Student: The target is an XRE family transcriptional regulator from Pseudomonadota, possibly just one domain of it: MITGSQCRAARALVEISRSMLAKRAGVDLISIERFENITGSLVKREMQDVKRALEELGAVFIPENGAGHGVRLKFSNVAAERIAQLECEGGIVANDRVP

The starting binder is a nanobody: QVQLVESGGGLVQAGGSLRLSCAASGRTFDILIMGWYRQAPGKQRELVAAIQGQYLTYYGDFVKGRFTISRGNAKNTVYLQMNSLSVEDTAVYYCAAIDMTSRSGDPSDSGSYDYWGQGTQVTVSS

What is the site like?

Tutor: On the target, helices supply Leu13, Val14, Met20, Lys23, Arg24, Leu57, Val78 and Arg82, a strand supplies Leu73, and loops supply Glu15, Ile16 and Phe75. Every structure and outcome here is computed rather than measured. Numbering runs sequentially along each chain, without an antibody scheme. The best design at any point is the parent sequence, and each candidate is made from it and compared with it.

Student: Is the candidate with Gly53Tyr, in the binder's CDR2 loop, predicted to be a better binder?

Tutor: No, a poorer one. A large ring replaces a residue with no side chain, but neither this candidate nor the start can be placed reliably on the target, so contacts offer no explanation.

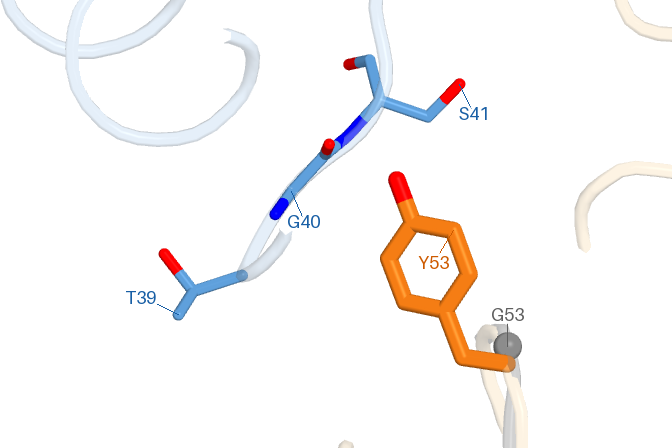
Gly53Tyr near target Thr39, Gly40 and Ser41, with the old binder overlaid on the new pose, the old residue gray, the new orange and the target's blue. These views use one predicted model apiece and draw its polar contacts as dashes; a bond that most other predictions lack is treated as absent in the text.

Student: Is Gln52Tyr, next door, expected to bind worse?

Tutor: Yes, worse. An amide gives way to a bulkier aromatic group, and the docking remains too uncertain to say why that hurts.

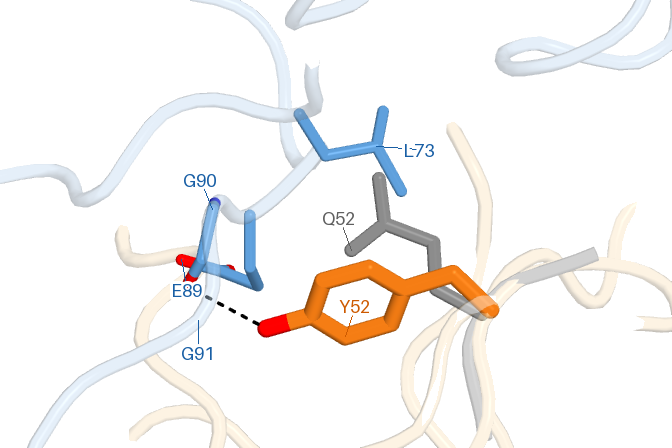
Gln52Tyr, overlaid near target Leu73, Glu89, Gly90 and Gly91.

Student: Is predicted binding lost with Gly105Glu, in CDR3?

Tutor: Yes, it declines. The change adds negative charge and restricts the backbone, but there are no dependable contacts to interpret.

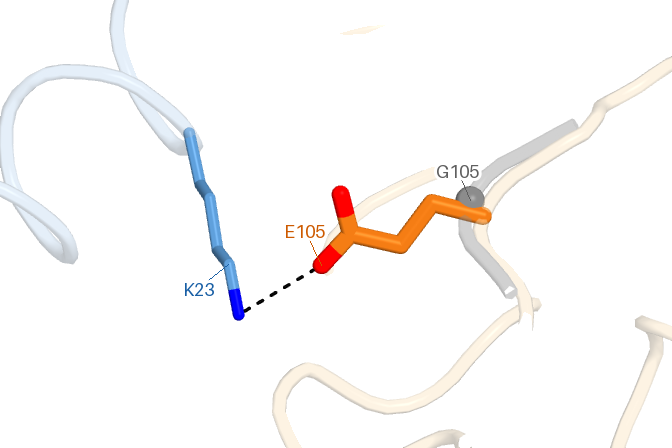
Gly105Glu, overlaid near target Lys23.

Student: What does Gly105Asp do?

Tutor: It weakens predicted binding, again without a settled pose. Both acids do worse than glycine, which suggests that negative charge is unwelcome here.

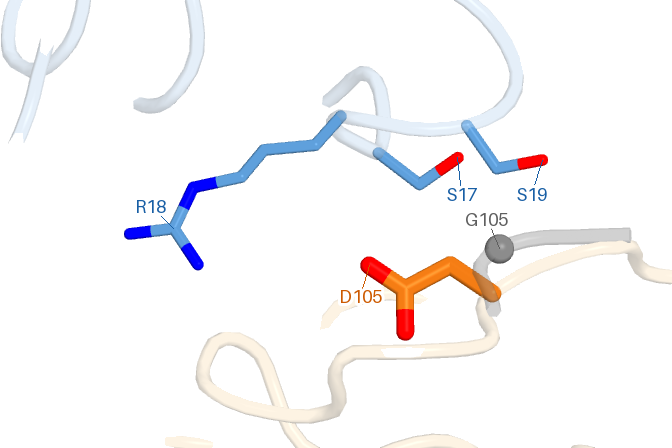
Gly105Asp, overlaid near target Ser17, Arg18 and Ser19.

Student: Does Tyr55Lys, in CDR2, bind more tightly or more loosely in the predictions?

Tutor: Neither; it does about as well. Trading the ring for a flexible, positive side chain leaves the placement unresolved, and the parent sequence stays.

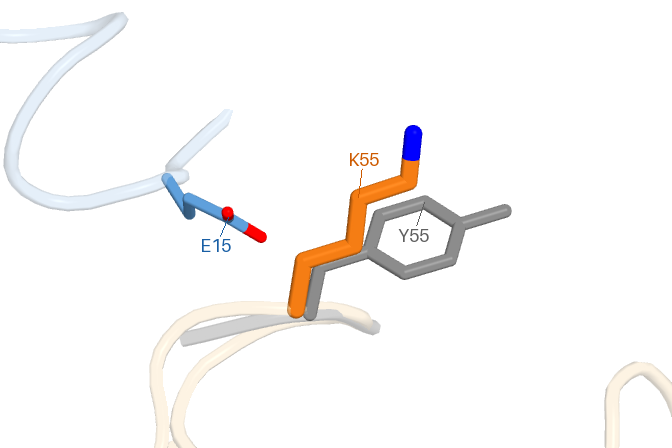
Tyr55Lys, overlaid near target Glu15.

Student: Were the binder to carry Leu56Lys in CDR2 and Thr101Ser in CDR3, how would it fare?

Tutor: Likely worse, by the predictions. One change swaps a hydrophobic side chain for a charged one, and the other removes a methyl group. Their effects cannot be separated, and no trustworthy pose emerges.

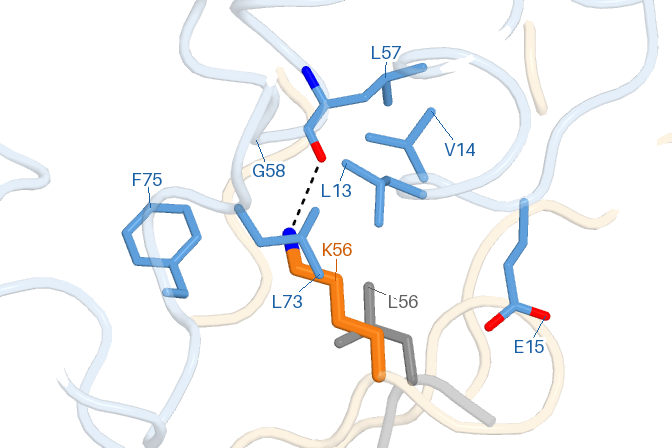
Leu56Lys with target residues including Val14, Glu15, Leu73 and Phe75.

Student: Is Gly105Leu predicted to make a better binder?

Tutor: Yes, and this candidate becomes the parent sequence. The nanobody now has a well-defined placement, with its Leu105 resting against target Arg24 and Leu57. Leucine can pack with another leucine and with the hydrocarbon stem of arginine, so it plausibly supplies an anchor that glycine and the acids cannot.

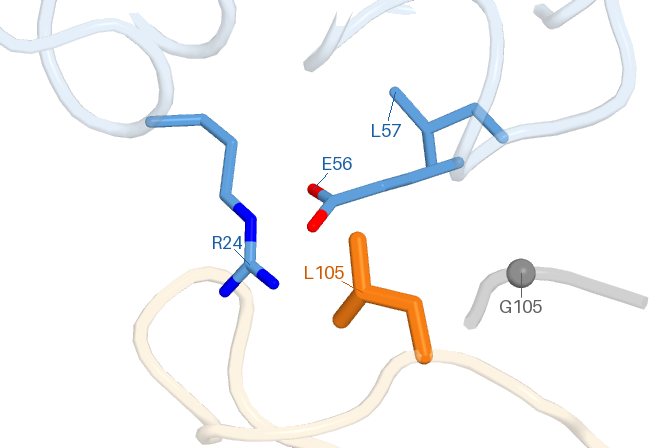
Gly105Leu with target Arg24, Glu56 and Leu57.

Student: Is Asp30Gly in CDR1, together with Leu105Arg, expected to bind worse?

Tutor: Yes, far worse. In the parent sequence, Asp30 forms a salt bridge with target Lys23, and Leu105 lies against target Arg24 and Leu57. With both replaced, the docking becomes uncertain again. The new arginine may be repelled by target Arg24, though this pair alone cannot assign blame.

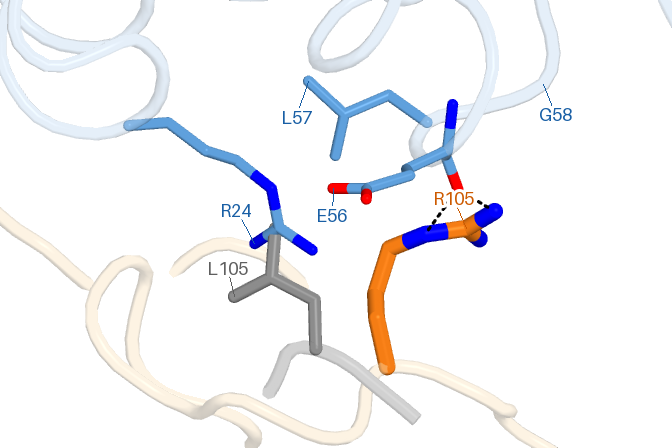
Leu105Arg with target Arg24, Glu56, Leu57 and Gly58.

Student: Is predicted binding lost with Gln52Phe in CDR2 plus Met100Phe in CDR3?

Tutor: Yes, it falls sharply, and no reliable pose remains. Binder Gln52 normally hydrogen-bonds to the backbone of target Val14 and Leu57, which a phenylalanine side chain cannot do. Binder Met100 meets target Met20 and bonds through its backbone to target Arg24, and a rigid ring might fit poorly there. Either change could be responsible.

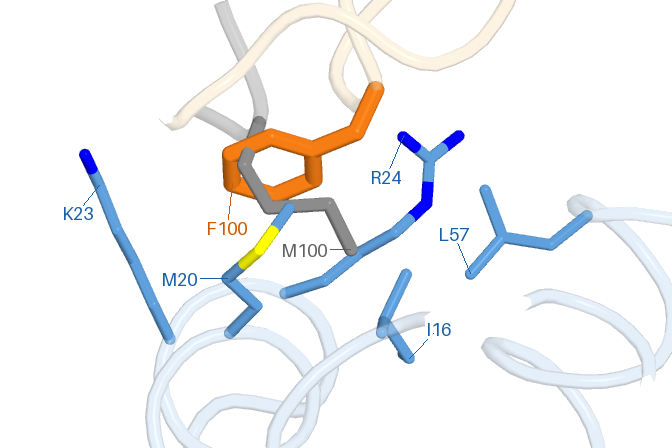
Met100Phe with target Ile16, Met20, Lys23, Arg24 and Leu57.

Student: What does Met100Ile do?

Tutor: It greatly strengthens predicted binding and is carried forward. Ile100 keeps methionine's contact with target Met20 and its backbone hydrogen bond to Arg24, while adding packing against target Lys23 and Arg24. The compact, branched side chain seems to nestle better among these long helix residues.

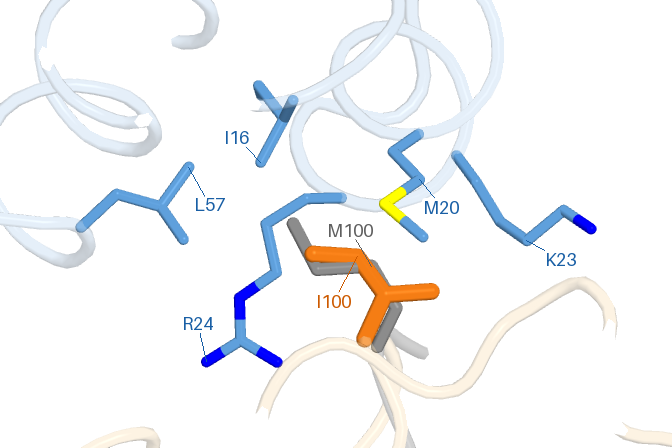
Met100Ile with target Ile16, Met20, Lys23, Arg24 and Leu57.

Student: With Ile31Met in CDR1 and Ser102Asp in CDR3, is modelled binding tighter or looser?

Tutor: Looser. Binder residue 31 only grazes target Met20 either way, and residue 102 keeps its backbone hydrogen bond to target Arg24. Binder Arg103 even gains a backbone bond to that arginine, so the contacts do not explain the decline.

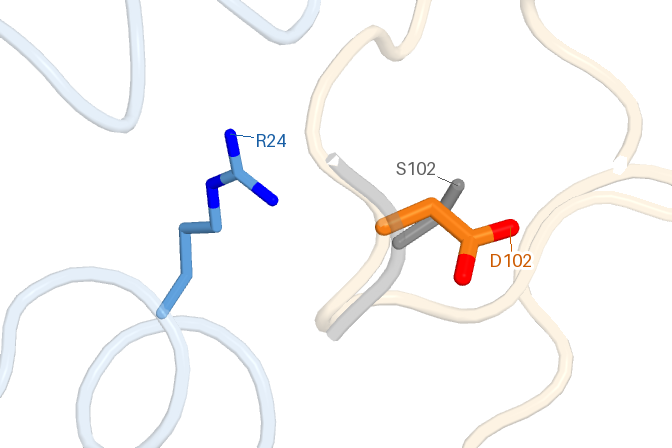
Ser102Asp with target Arg24.

Student: How would a candidate with Leu56Ile and Tyr58Phe, both in CDR2, fare?

Tutor: Better, by the predictions, and both changes join the parent sequence. Ile56 retains leucine's packing against target Val14 and Leu73 and its backbone bond to Glu15, and now also reaches target Phe75. Binder residue 58 leans on Phe75 with or without its hydroxyl. Fuller coverage of this hydrophobic patch may account for the gain, but neither change can take sole credit.

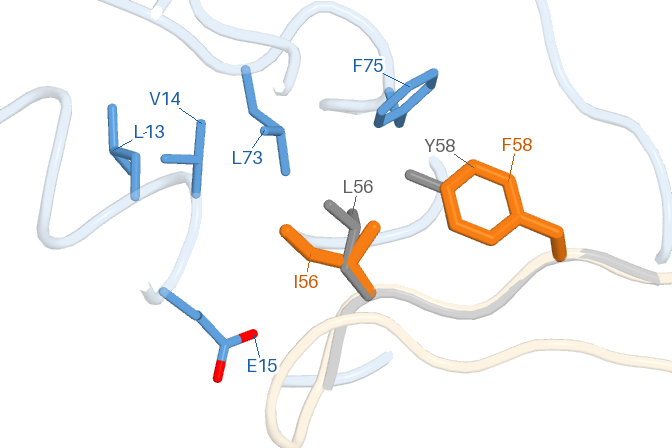
Leu56Ile and Tyr58Phe, overlaid near target Leu13, Val14, Glu15, Leu73 and Phe75.

Student: Is Tyr55Arg predicted to improve on that?

Tutor: No, they are on par, so tyrosine stays. Arginine keeps the backbone bond to target Glu15 but gives up the ring's packing there and approaches the like-charged target Arg82. Binder Ile56 also loses its backbone bond to Glu15. These apparent costs have surprisingly little effect.

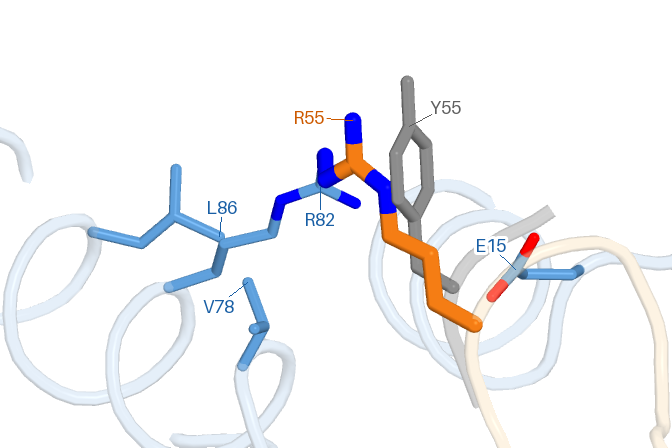
Tyr55Arg with target Glu15, Val78, Arg82 and Leu86.

Student: On this parent sequence, is Gly53Tyr expected to bind worse?

Tutor: Yes, much worse. Glycine just brushes target Glu15, whereas tyrosine presses against target Glu15 and Pro99. Meanwhile, binder Gln52 loses its bond to the target's Leu57 backbone, and binder Ile56 loses its backbone bond to Glu15. The ring probably pushes its neighbours out of position.

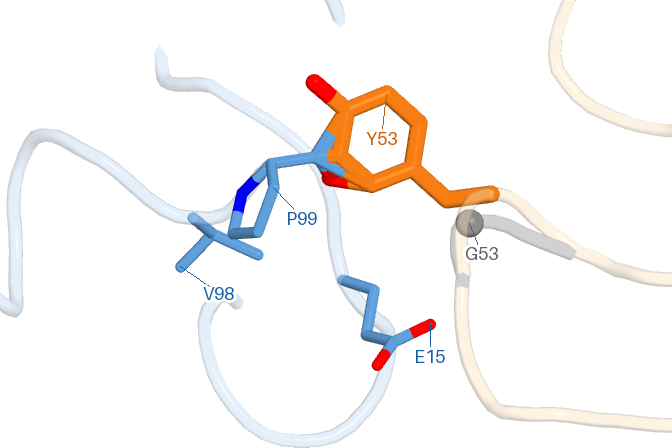
Gly53Tyr, overlaid near target Glu15, Val98 and Pro99.

Student: Is predicted binding lost with Asp30Gly alone?

Tutor: No, it is preserved, though the change is not kept. Aspartate's packing and salt bridge with target Lys23 give way to a faint contact with target Met20. The bridge thus looks dispensable, as salt bridges exposed to water often are. That points to Leu105Arg as the harmful change in the earlier pair, although the parent sequence differs.

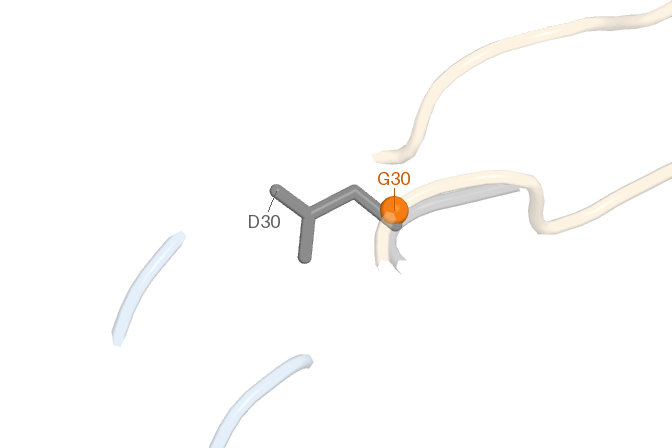
Asp30Gly in overlay, with no target residue close enough to draw.

Student: Do Asp30Ser and Gln52Leu together tighten or loosen modelled binding?

Tutor: They loosen it greatly. Ser30 loses the salt bridge and only skims target Met20 and Lys23. Leu52 makes glancing contact with target Val14, Glu15 and Leu57 in place of glutamine's hydrogen bonds, and binder Ile56 comes away from target Phe75. Since the bridge appears dispensable, Gln52Leu is the likelier cause, though it is not isolated here.

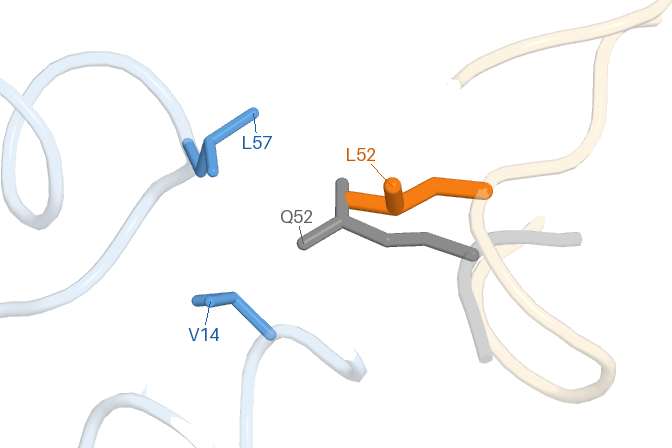
Gln52Leu with target Val14 and Leu57.

Student: Were the binder to carry Gly53His, how would it fare?

Tutor: Far worse, the predictions say. Where glycine hardly meets the target, histidine bonds to the backbone of target Glu15 and packs against Glu15 and Met20. But binder Gln52 loses its bond to target Leu57, and binder Gln54 its backbone bond to Glu15. As with tyrosine, added bulk seems to disrupt more than it contributes.

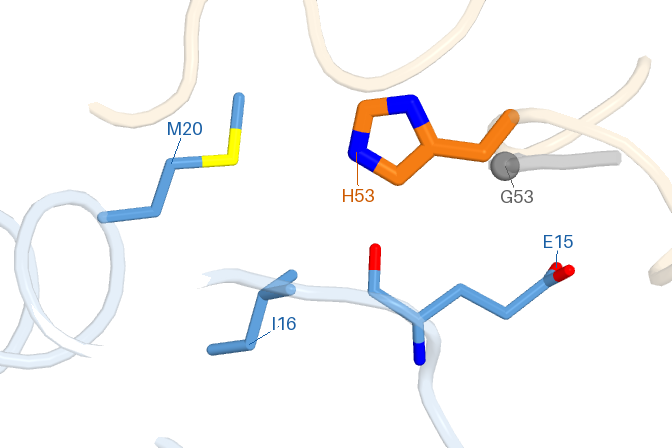
Gly53His with target Glu15, Ile16 and Met20.

Student: Is Thr57Arg, in the binder's CDR2, predicted to bind better?

Tutor: No, it is poorer. Threonine lightly touches target Val78, while arginine lies against target Phe75 and the binder shifts. Binder Leu32 and Tyr55 gain packing against target Met20 and Leu73, respectively. However, binder Tyr55 and Ile56 lose their backbone bonds to target Glu15, and Ile56 leaves target Val14. The new contacts apparently fail to make up for unseating CDR2.

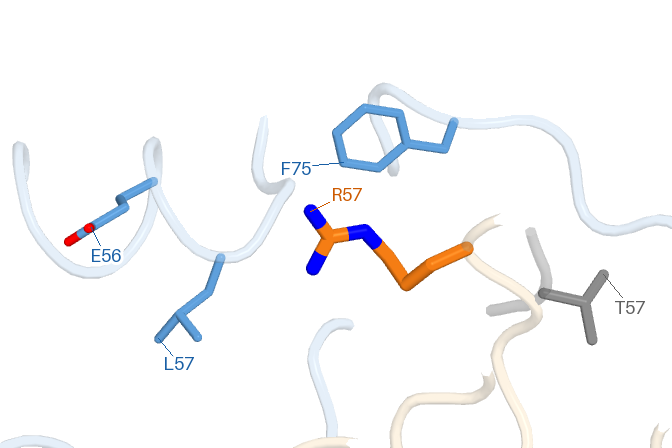
Thr57Arg, overlaid near target Glu56, Leu57 and Phe75.

Student: Is Asp30Ile expected to bind worse?

Tutor: Yes, worse. The packing and salt bridge with target Lys23 disappear, leaving a marginal contact with target Met20. Glycine loses the same contacts without penalty, so that loss is not enough to explain it. Perhaps a branched hydrophobic residue suits this part of CDR1 poorly.

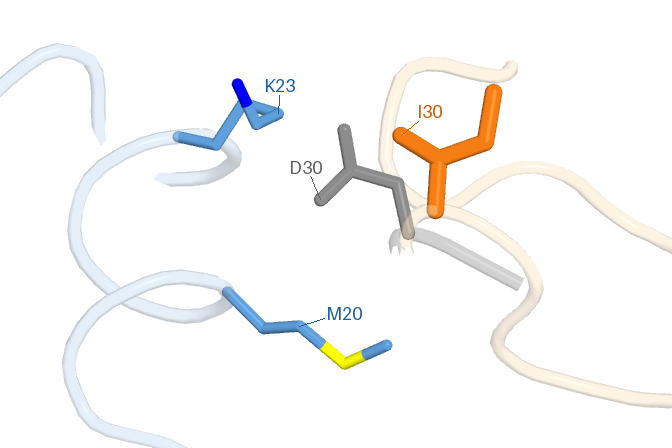
Asp30Ile with target Met20 and Lys23.

Student: Which design comes out best overall?

Tutor: The one carrying Leu56Ile, Tyr58Phe, Met100Ile and Gly105Leu. Its interface is confidently modelled, and it is predicted to bind far better than the start: QVQLVESGGGLVQAGGSLRLSCAASGRTFDILIMGWYRQAPGKQRELVAAIQGQYITFYGDFVKGRFTISRGNAKNTVYLQMNSLSVEDTAVYYCAAIDITSRSLDPSDSGSYDYWGQGTQVTVSS

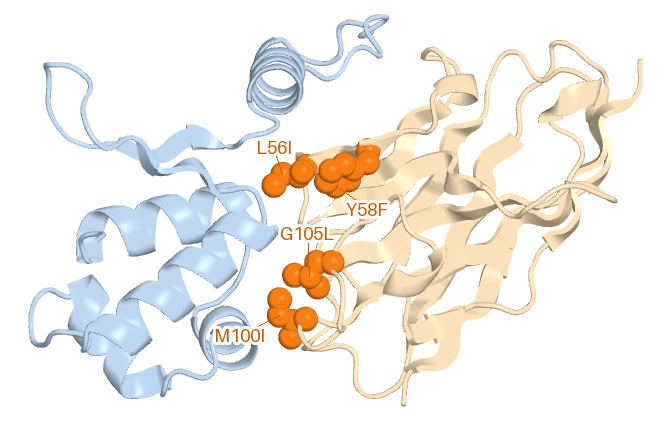
The whole final complex, with the target pale blue, the binder pale orange and the side chains that differ from the start as orange spheres.

Student: So what does this target want from a binder?

Tutor: The predictions favor hydrophobic packing in two areas. In CDR3, branched aliphatic side chains do best: Ile100 against target Met20, Lys23 and Arg24, and Leu105 against target Arg24 and Leu57, with binder Leu32 also meeting that leucine. In CDR2, Ile56 covers target Val14, Leu73 and Phe75, and the aromatic Phe58 joins it on Phe75.

They also favor preserving the hydrogen bonds around that packing. The amide of binder Gln52 reaches the backbone of target Val14 and Leu57, with glycine at binder position 53 apparently leaving it room. The backbones of binder residues 54 to 56 bond to target Glu15, and those of 100 and 102 to target Arg24. Binder position 55 tolerates a positive side chain, and position 30 accepts glycine in place of aspartate.

On the binder, the predictions argue against bulk at 53, acids at 105, arginine at 57 and isoleucine at 30. With less certainty, because the evidence comes mostly from paired changes, they also disfavor arginine at 105 and aromatic or hydrophobic replacements for Gln52.